Target, a bacterial winged helix-turn-helix transcriptional regulator: MKPFVRVMKALSDPSRVKIMKLLQRRQLCVCELTAGLGLAQPTVSKHLKILEEAGLVTSTKEGLWVNYRLADGESSPYAAALIGNLRHWLNDDPEIMRLYERLPHLNRETLCGK

Starting antibody Fv: VH: QVQLQESGPGLVKPSETLSLTCTVSGFSISYYEMHWVRQAPGKGLEWLGVISSLGFTEYNTPFTSRLTISVDTSKNQFSLKLSSVTAADTAVYYCARGNITGFKHWGQGTLVTVSS VL: EIVLTQSPDFQSVTPKEKVTITCRASQSVGSNLHWYQQKPDQSPKLLIKHASTLASGIPSRFSGSGSGTDFTLTINSLEAEDAATYYCQQGYSSPDTFGQGTKLEIK

This is the structural model for those sequences.
């Protein structure tokens, strides 16, 4: 039961749901997510750690950047189910639609390299 | 061990319905989105569609009127039906498990020939 | 729908040489572009995910790069078993699409 509860708790937060919906469109670094969400960077980093520990997101290094993306679901069937179904959920939600309008303007070289 | 295997008739007559089943093992299909991809002889890969673990489907645009993907979780299977087939539907049909991060698990493929 | 265009369609190459295959997307896919290898009479095999991440069990001579619309698959020292057809694929936006393929042959 613990692995199931970990995944469900990870998505019981509006900011973490928004992170998942943004990552459906492309991988993002912490400062891009920070700018997109309008939250403090330590807060976004904590959210990403919670999502990563639940098997919902992963990261890779690209030079000096750490890029976050959706996990492949190989480590948790519960994470796989939520990753797959969230693609179909909340696409008409006004907050999610506003996030998607901002996404093309998030550029790590402008936002993160300052 | 994750395994996928396509099955169904290798020969289908024009205008009839092509019907295939993918049987999976090593995982419960109830948690994963599942895809159909085909490849005509000597041609490239063509994505046909996907079914989510909750039954949401999306189909490639040319197939929206002819394609049905369904799942039977009690048998750990999902299926493809393609109606009104022509010779252009002759291909190797693959089932695959994957998501936006890529298709890591593929069946071996089954050739379906559309011929009189 | 996002069209993926690969270059070249075909390449005959000498073992031990470096091979570069490109994939261009008709619109940005960010880094959600994947590469597959397909040998004759076999199913496709995932090589590279998210433009640059090597899939499990894939030799380090394979690498990928790019973001947005322009992507590259590189084989740094070609081996005979690398003769295959290579496809790029995006799942960023429905419908999922594949490039037309690049066939590599050994001289």
């Amino acid at each position: 039961m613990k692995p199931f509860v970990r995944v469900m708790k990870a998505l019981s937060d509006p900011s973490r749901v928004k992170i998942m919906k943004l990552l459906q469109r492309r991988q993002l670094c912490v400062c891009e997510l920070t700018a997109g969400l309008g939250l403090a960077q330590p807060t976004v980093s904590k959210h990403l750690k919670i999502l990563e520990e639940a098997g919902l997101v992963t990261s890779t290094k690209e030079g000096l950047w750490v890029n976050y993306r959706l996990a492949d679901g190989e480590s948790s069937p519960y994470a796989a189910a939520l990753i797959g179904n969230l693609r179909h959920w909340l696409n008409d939600d006004p907050e999610i639609m506003r996030l998607y309008e901002r996404l093309p303007h998030l550029n790590r070289e402008t936002l993160c390299g300052k | 061990q994750v395994q996928l295997q396509e099955s169904g008739p290798g020969l289908v007559k024009p205008s009839e319905t092509l019907s295939l089943t993918c049987t999976v093992s090593g995982f419960s299909i109830s948690y994963y989105e599942m895809h159909w991809v085909r490849q005509a002889p000597g041609k490239g890969l063509e994505w046909l569609g996907v079914i989510s673990s909750l039954g949401f489907t999306e189909y490639n645009t040319p197939f929206t009127s002819r394609l049905t993907i369904s799942v039977d979780t009690s048998k750990n299977q999902f299926s493809l039906k393609l109606s009104s087939v022509t010779a252009a539907d002759t291909a190797v049909y693959y089932c695959a498990r994957g998501n936006i991060t890529g298709f890591k698990h593929w069946g071996q493929g089954t050739l379906v020939t559309v011929s009189s | 729908e996002i069209v993926l265009t690969q270059s070249p369609d075909f390449q005959s190459v000498t073992p031990k040489e470096k091979v570069t295959i490109t994939c261009r997307a008709s619109q940005s896919v960010g880094s959600n572009l994947h590469w597959y290898q397909q040998k004759p009479d076999q199913s496709p095999k995932l090589l590279i995910k998210h433009a640059s991440t090597l899939a499990s069990g894939i030799p380090s001579r394979f690498s990928g790069s790019g973001s947005g619309t322009d992507f590259t698959l590189t084989i740094n020292s070609l081996e005979a078993e690398d003769a295959a057809t290579y496809y790029c694929q995006q799942g960023y936006s429905s419908p999922d699409t594949f490039g037309q393929g690049t066939k590599l042959e050994i001289k």

The site comprised helical target residues, including Q24, R25 and much of the stretch from P77 to H88, together with strand residues R69 and L70 and loop residues such as Q27, D72, E74 and W89. The heavy-chain loops covered most of the region from L70 to W89, while the light chain met R25 to Q27, R69, D72 and R87. Numbering is sequential along each chain and follows no antibody scheme. All structures and effects on binding were computed, not measured. Each variant was built on and compared with the reference, the best design up to that point.

The first variant, heavy-chain F56H with light-chain S31T, was classified in the prediction as affinity-enhancing. Heavy-chain F56 had rested against target H88 and W89, whereas the histidine made no consistent contact in this model. Light-chain S31 had touched and hydrogen-bonded to target Q27; threonine, which adds a methyl group while keeping the hydroxyl, packed against both R26 and Q27 and bonded to the Q27 backbone. Neither edit could be credited separately, and both entered the reference.

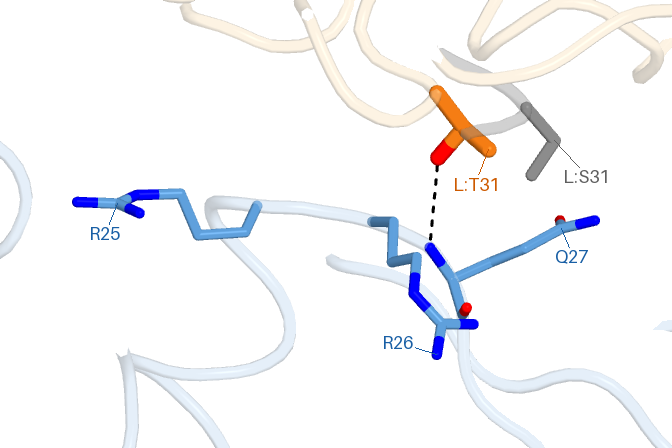
Light-chain S31T beside target R25, R26 and Q27, with the old side chain in gray, the new one in orange and target residues in blue. The close-ups each come from a single predicted structure, whose polar contacts are dashed; the text follows the consensus of the predictions, so the two can differ.

The expected effect of light-chain T31K with light-chain Y92S was much weaker binding. The lysine formed a salt bridge with target E62 but gave up the contact with R26 and the bond to the Q27 backbone. The serine only grazed target R25, which the tyrosine had held by packing and a hydrogen bond. Heavy-chain contacts also shifted, with new polar links but lost packing on target L70, E74 and P77. The new salt bridge apparently did not compensate, and the reference was retained.

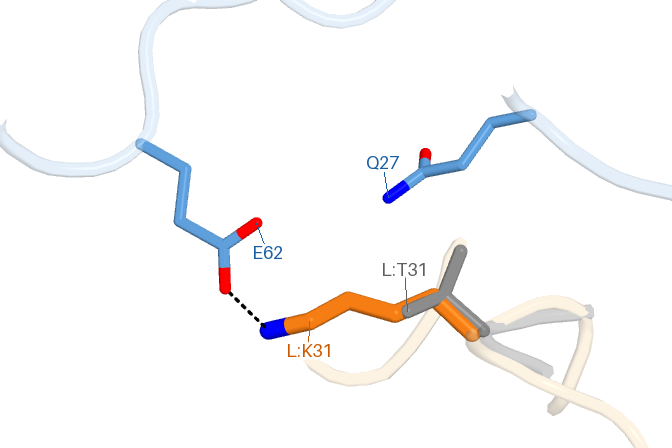
Light-chain T31K with target Q27 and E62, the old binder superimposed on the new pose.

Heavy-chain Y32L with light-chain N32E appeared to leave predicted affinity far lower. In the reference, the tyrosine lay against target P77 and A80, and the asparagine bonded to the backbone of target Q24 and R25. The variant could not be placed reliably, so its contacts were unknown. Leucine lacks the broad ring and glutamate lacks the amide's hydrogen-bond donor, and either loss may have mattered. Both edits were dropped.

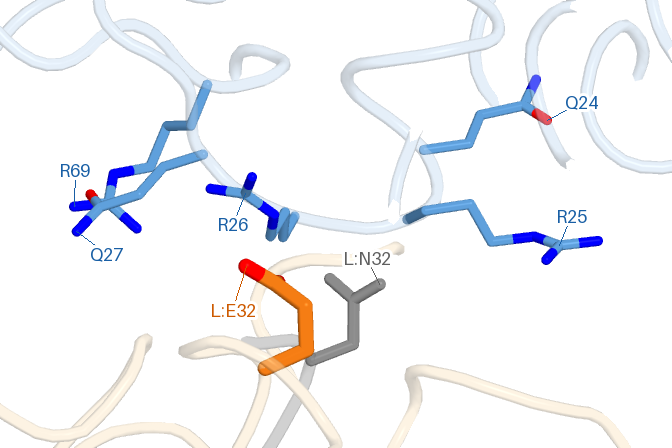
Light-chain N32E near target Q24, R25, R26, Q27 and R69.

Heavy-chain L54Y with light-chain D96E, set against the reference, gave an approximate tie in modelled binding. The tyrosine preserved the leucine's packing on target N85 and W89 and added a hydrogen bond to W89, while the longer glutamate maintained the salt bridge to target R87. Both positions seemed to accommodate a larger side chain that served the same role, but the pair was not adopted.

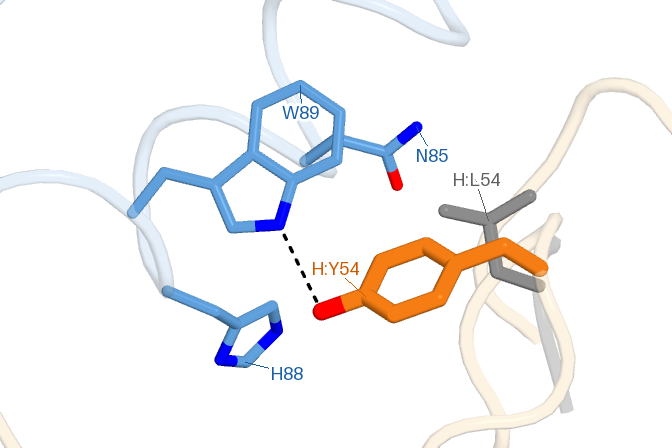
Heavy-chain L54Y with target N85, H88 and W89.

The sequence containing heavy-chain S52T was predicted to bind about as tightly as the reference. Serine had only brushed target N85, whereas threonine hydrogen-bonded to it and packed against H88. Heavy-chain N99 also gained a bond to the target D72 backbone. These additions brought no clear benefit, and the reference stood.

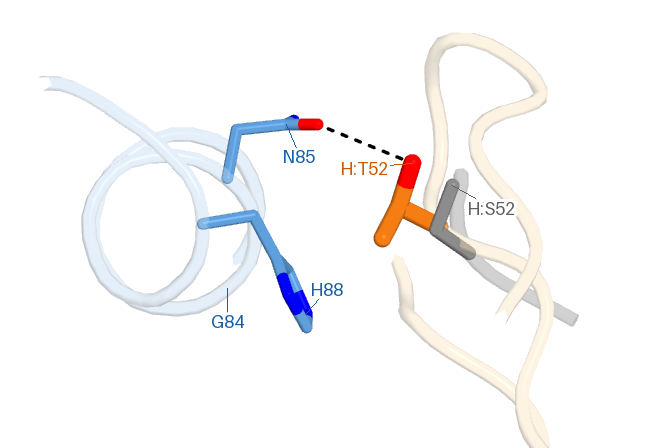
Heavy-chain S52T with target G84, N85 and H88.

Heavy-chain Y31F was computed to be essentially affinity-neutral. Phenylalanine retained the packing on target P77 and Y78 and the backbone-to-backbone bond with A81, although packing on A81 lapsed. The tyrosine hydroxyl therefore appeared dispensable on this largely nonpolar patch. Tyrosine stayed in the reference.

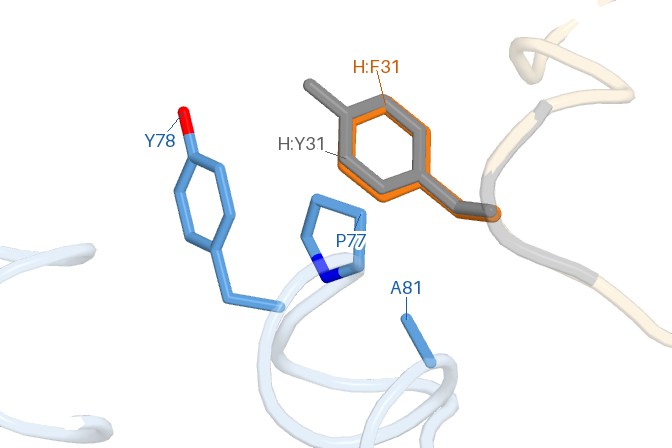
Heavy-chain Y31F with target P77, Y78 and A81.

For heavy-chain N99D with heavy-chain T101A, the predicted effect was much weaker binding. The asparagine had made only marginal contact with target A71, D72 and I83, and the threonine had packed on target L70 and D72. No dependable model of the new complex emerged. An aspartate near the acidic D72 could have been repelled, and alanine offered less surface for packing, but these possibilities could not be separated. Neither edit was kept.

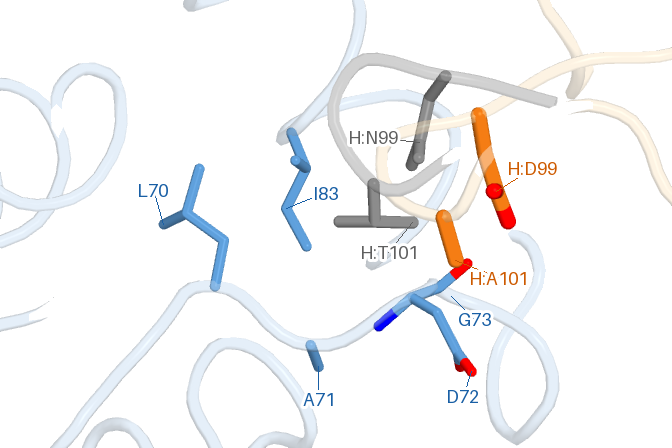
Heavy-chain N99D and T101A near target L70, A71, D72, G73 and I83.

Heavy-chain I100Q seemed to leave modelled affinity about where it was. Isoleucine had leaned on target Q24; glutamine instead lay against L70 and R87 and hydrogen-bonded to the I83 backbone. Light-chain T53 gained packing on target R69, while light-chain N32 lost its bond to the target R25 backbone. One set of contacts apparently substituted for another, and the edit was not carried forward.

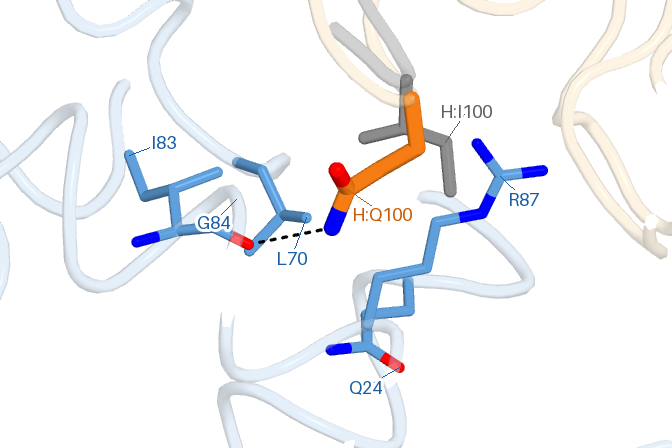
Heavy-chain I100Q among target Q24, L70, I83, G84 and R87.

Between the reference and the variant with heavy-chain T101Y and H105R, predicted binding strongly favored the reference. The tyrosine kept the threonine's contacts with target L70 and D72, reached R69 and bonded to the L70 backbone. The arginine, however, found no stable partner, whereas the histidine had packed on and hydrogen-bonded to target E74. Heavy-chain E33 joined the interface, but other heavy-chain packing on target Q24, E74 and P77 disappeared. The bulky ring, the loosened hold on E74, or both may have been responsible.

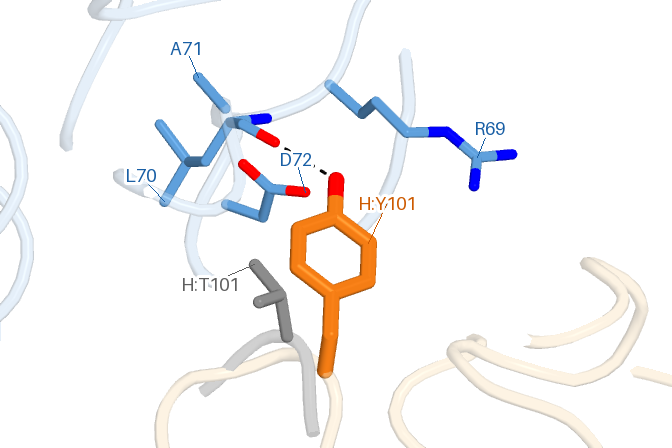
Heavy-chain T101Y with target R69, L70, A71 and D72.

The sequence containing heavy-chain R97F and I100Q bound far more loosely in the prediction and was discarded. Phenylalanine removed the arginine's salt bridge to target E74 and made no lasting contact of its own. Glutamine again left target Q24 for R87 and the I83 backbone. Because I100Q alone had been roughly neutral, R97F was the probable cause, and a new salt bridge from heavy-chain K104 to target E74 did not seem to replace the original.

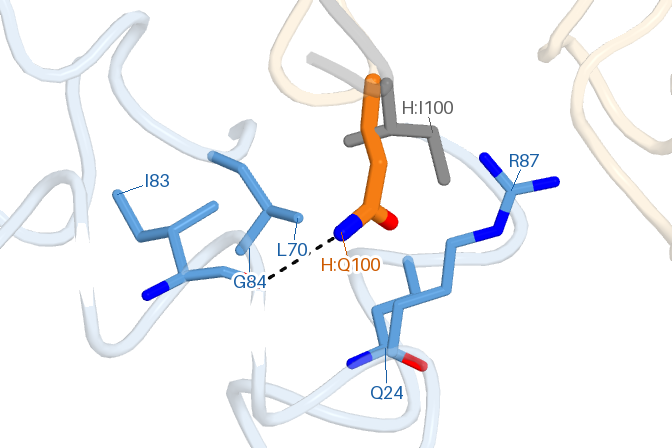
Heavy-chain I100Q with target Q24, L70, I83, G84 and R87.

Light-chain G91A was classified as affinity-enhancing by the computation. Glycine and alanine made the same hydrogen bond from their backbone to target R87, so the contacts did not explain the gain. Alanine restricts backbone motion and may have steadied the loop. The edit joined heavy-chain F56H and light-chain S31T in the reference.

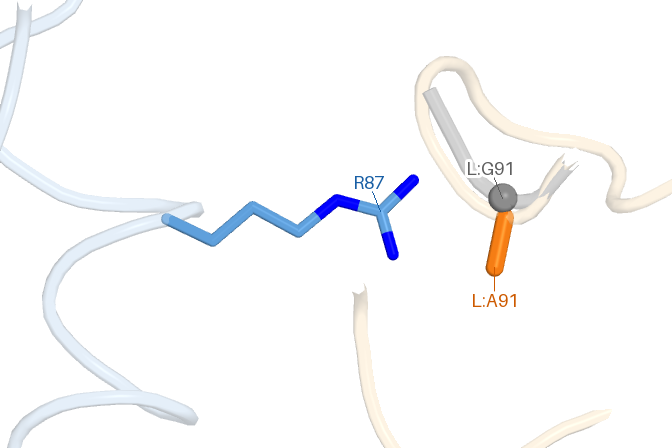
Light-chain G91A beside target R87.

The expected result of heavy-chain T101Y with light-chain Y92E was much weaker binding. The new tyrosine again kept the packing on target L70 and D72 and bonded to the L70 backbone, while the glutamate scarcely reached target R25, which light-chain Y92 had engaged closely. As in the earlier T101Y variant, heavy-chain I100 lost its packing on target Q24 and heavy-chain K104 its packing on target E74. This recurrence suggested that the large ring disturbed its own loop, although both variants carried a second edit. The reference was unchanged.

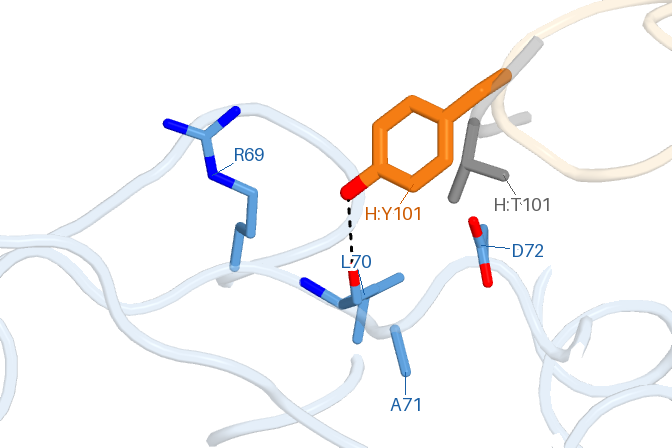
Heavy-chain T101Y beside target R69, L70, A71 and D72.

Heavy-chain S53R with light-chain T31I appeared to leave computed affinity far lower. The serine had hydrogen-bonded to target N85, and the threonine to the target Q27 backbone. The variant yielded no trustworthy binding geometry. Each edit replaced a small hydroxyl-bearing residue with a larger one, so crowding or lost hydrogen bonds were plausible causes. Both were set aside.

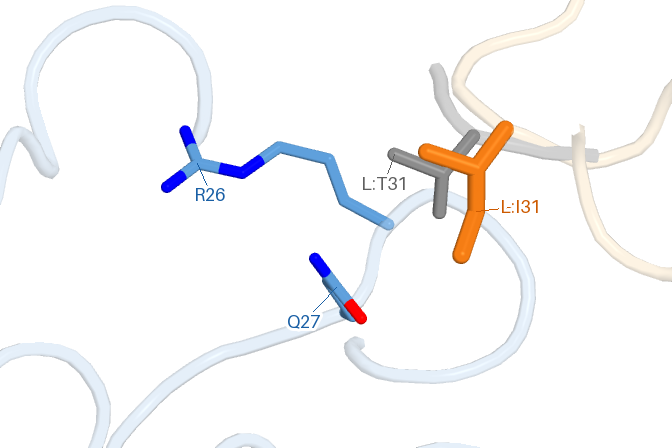
Light-chain T31I with target R26 and Q27.

Light-chain Y92S alone, compared with the reference, produced a near tie in predicted binding and was not adopted. The tyrosine's contacts with target R25 and its backbone bond to R87 gave way to a glancing contact with R87. The contacts did not explain why this cost so little. The result pointed to light-chain T31K, or the combination, as the source of the earlier loss with T31K and Y92S, although the reference had since changed.

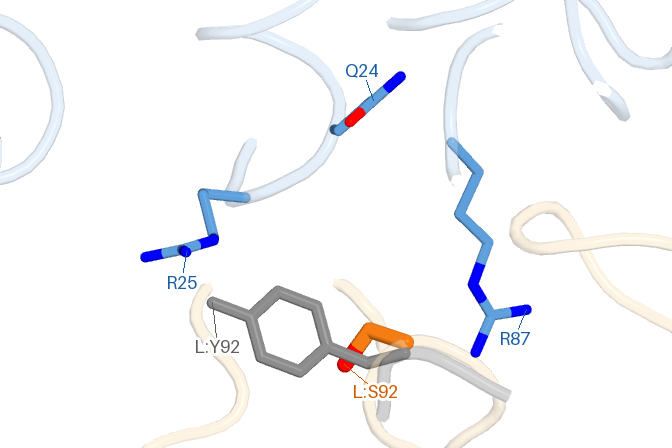
Light-chain Y92S with target Q24, R25 and R87.

The sequence containing heavy-chain Y31T was predicted to bind far more loosely. Threonine still touched target P77 but lost the packing on Y78 and A81 and the backbone bond to A81. Light-chain hydrogen bonds to the target R25 backbone and to R87 also disappeared. Since phenylalanine had been tolerated, an aromatic ring seemed to span this helical patch in a way that a short, branched side chain could not. Tyrosine was retained.

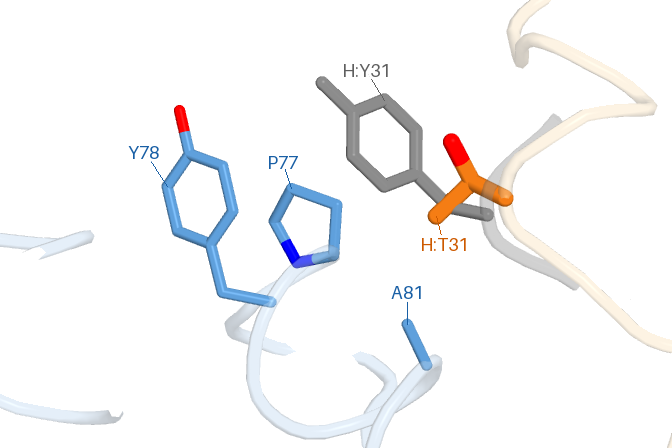
Heavy-chain Y31T with target P77, Y78 and A81.

Light-chain Y92E alone was computed to be affinity-reducing. Glutamate formed a salt bridge with target R25, replacing the tyrosine's packing and hydrogen bond there, and the backbone bond to R87 was lost. Removal of the ring was an insufficient explanation, because serine had been tolerated. More plausibly, the salt bridge did not repay the cost of bringing a carboxylate into the interface. The edit was dropped.

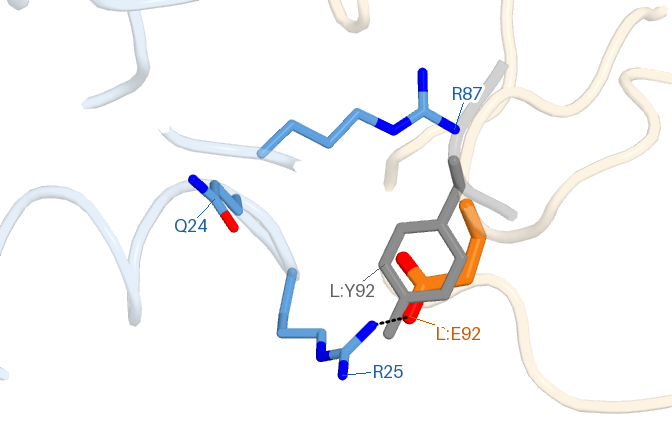
Light-chain Y92E with target Q24, R25 and R87.

The predicted effect of heavy-chain S52T with light-chain T53N was stronger binding. The new threonine only skimmed target N85 and H88, much as serine had skimmed N85, and the asparagine packed on target R69 in place of a hydrogen bond. Elsewhere, heavy-chain E58 gained a hydrogen bond to target H88, heavy-chain N99 to the D72 backbone and light-chain T31 to the R25 backbone, while light-chain N32 and Y92 lost bonds to target R25 and R87, respectively. S52T had been neutral on an earlier reference, which suggested a role for T53N or for the pairing. Both edits were kept.

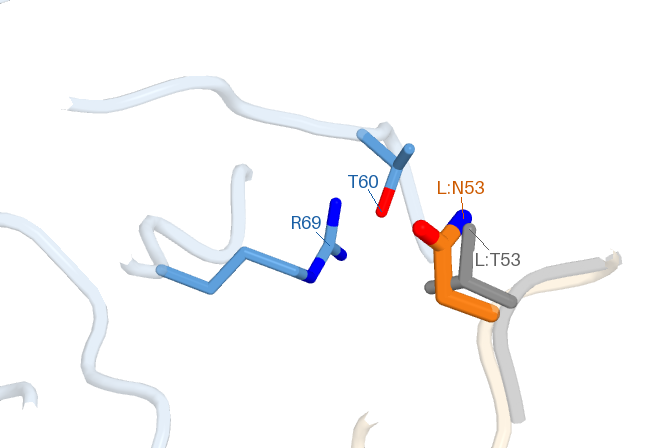
Light-chain T53N with target T60 and R69.

This variant was the best design overall, carrying heavy-chain S52T and F56H and light-chain S31T, T53N and G91A. Its interface was modelled with confidence, and its predicted binding was far stronger than that of the starting Fv.

Final design: VH: QVQLQESGPGLVKPSETLSLTCTVSGFSISYYEMHWVRQAPGKGLEWLGVITSLGHTEYNTPFTSRLTISVDTSKNQFSLKLSSVTAADTAVYYCARGNITGFKHWGQGTLVTVSS VL: EIVLTQSPDFQSVTPKEKVTITCRASQSVGTNLHWYQQKPDQSPKLLIKHASNLASGIPSRFSGSGSGTDFTLTINSLEAEDAATYYCQQAYSSPDTFGQGTKLEIK

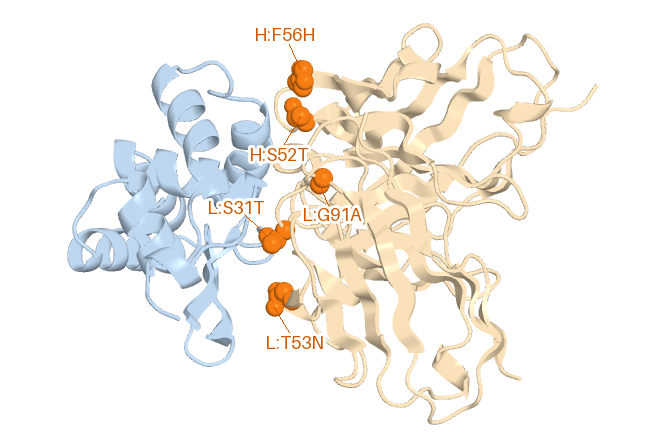
The whole final complex, with the target in pale blue, the binder in pale orange and side chains that differ from the start as orange spheres.

Taken together, the predictions favored an aromatic ring at heavy-chain 31 against target P77 and Y78, and arginine at heavy-chain 97 against target E74. Salt bridges from light-chain K49 to target D72 and from an acidic light-chain 96 to target R87 persisted in the final design. Evidence from paired edits, which was less certain, supported keeping heavy-chain Y32, S53, N99, T101 and H105 and light-chain N32. Gains came with modest changes: alanine at light-chain 91 and, within pairs, threonine at light-chain 31 with histidine at heavy-chain 56, and asparagine at light-chain 53 with threonine at heavy-chain 52. Heavy-chain 54 and 100 tolerated the alternatives tried. The predictions disfavored threonine at heavy-chain 31, glutamate at light-chain 92, and variants with bulky residues at heavy-chain 101 or light-chain 31, even where these offered a new hydrogen bond or salt bridge.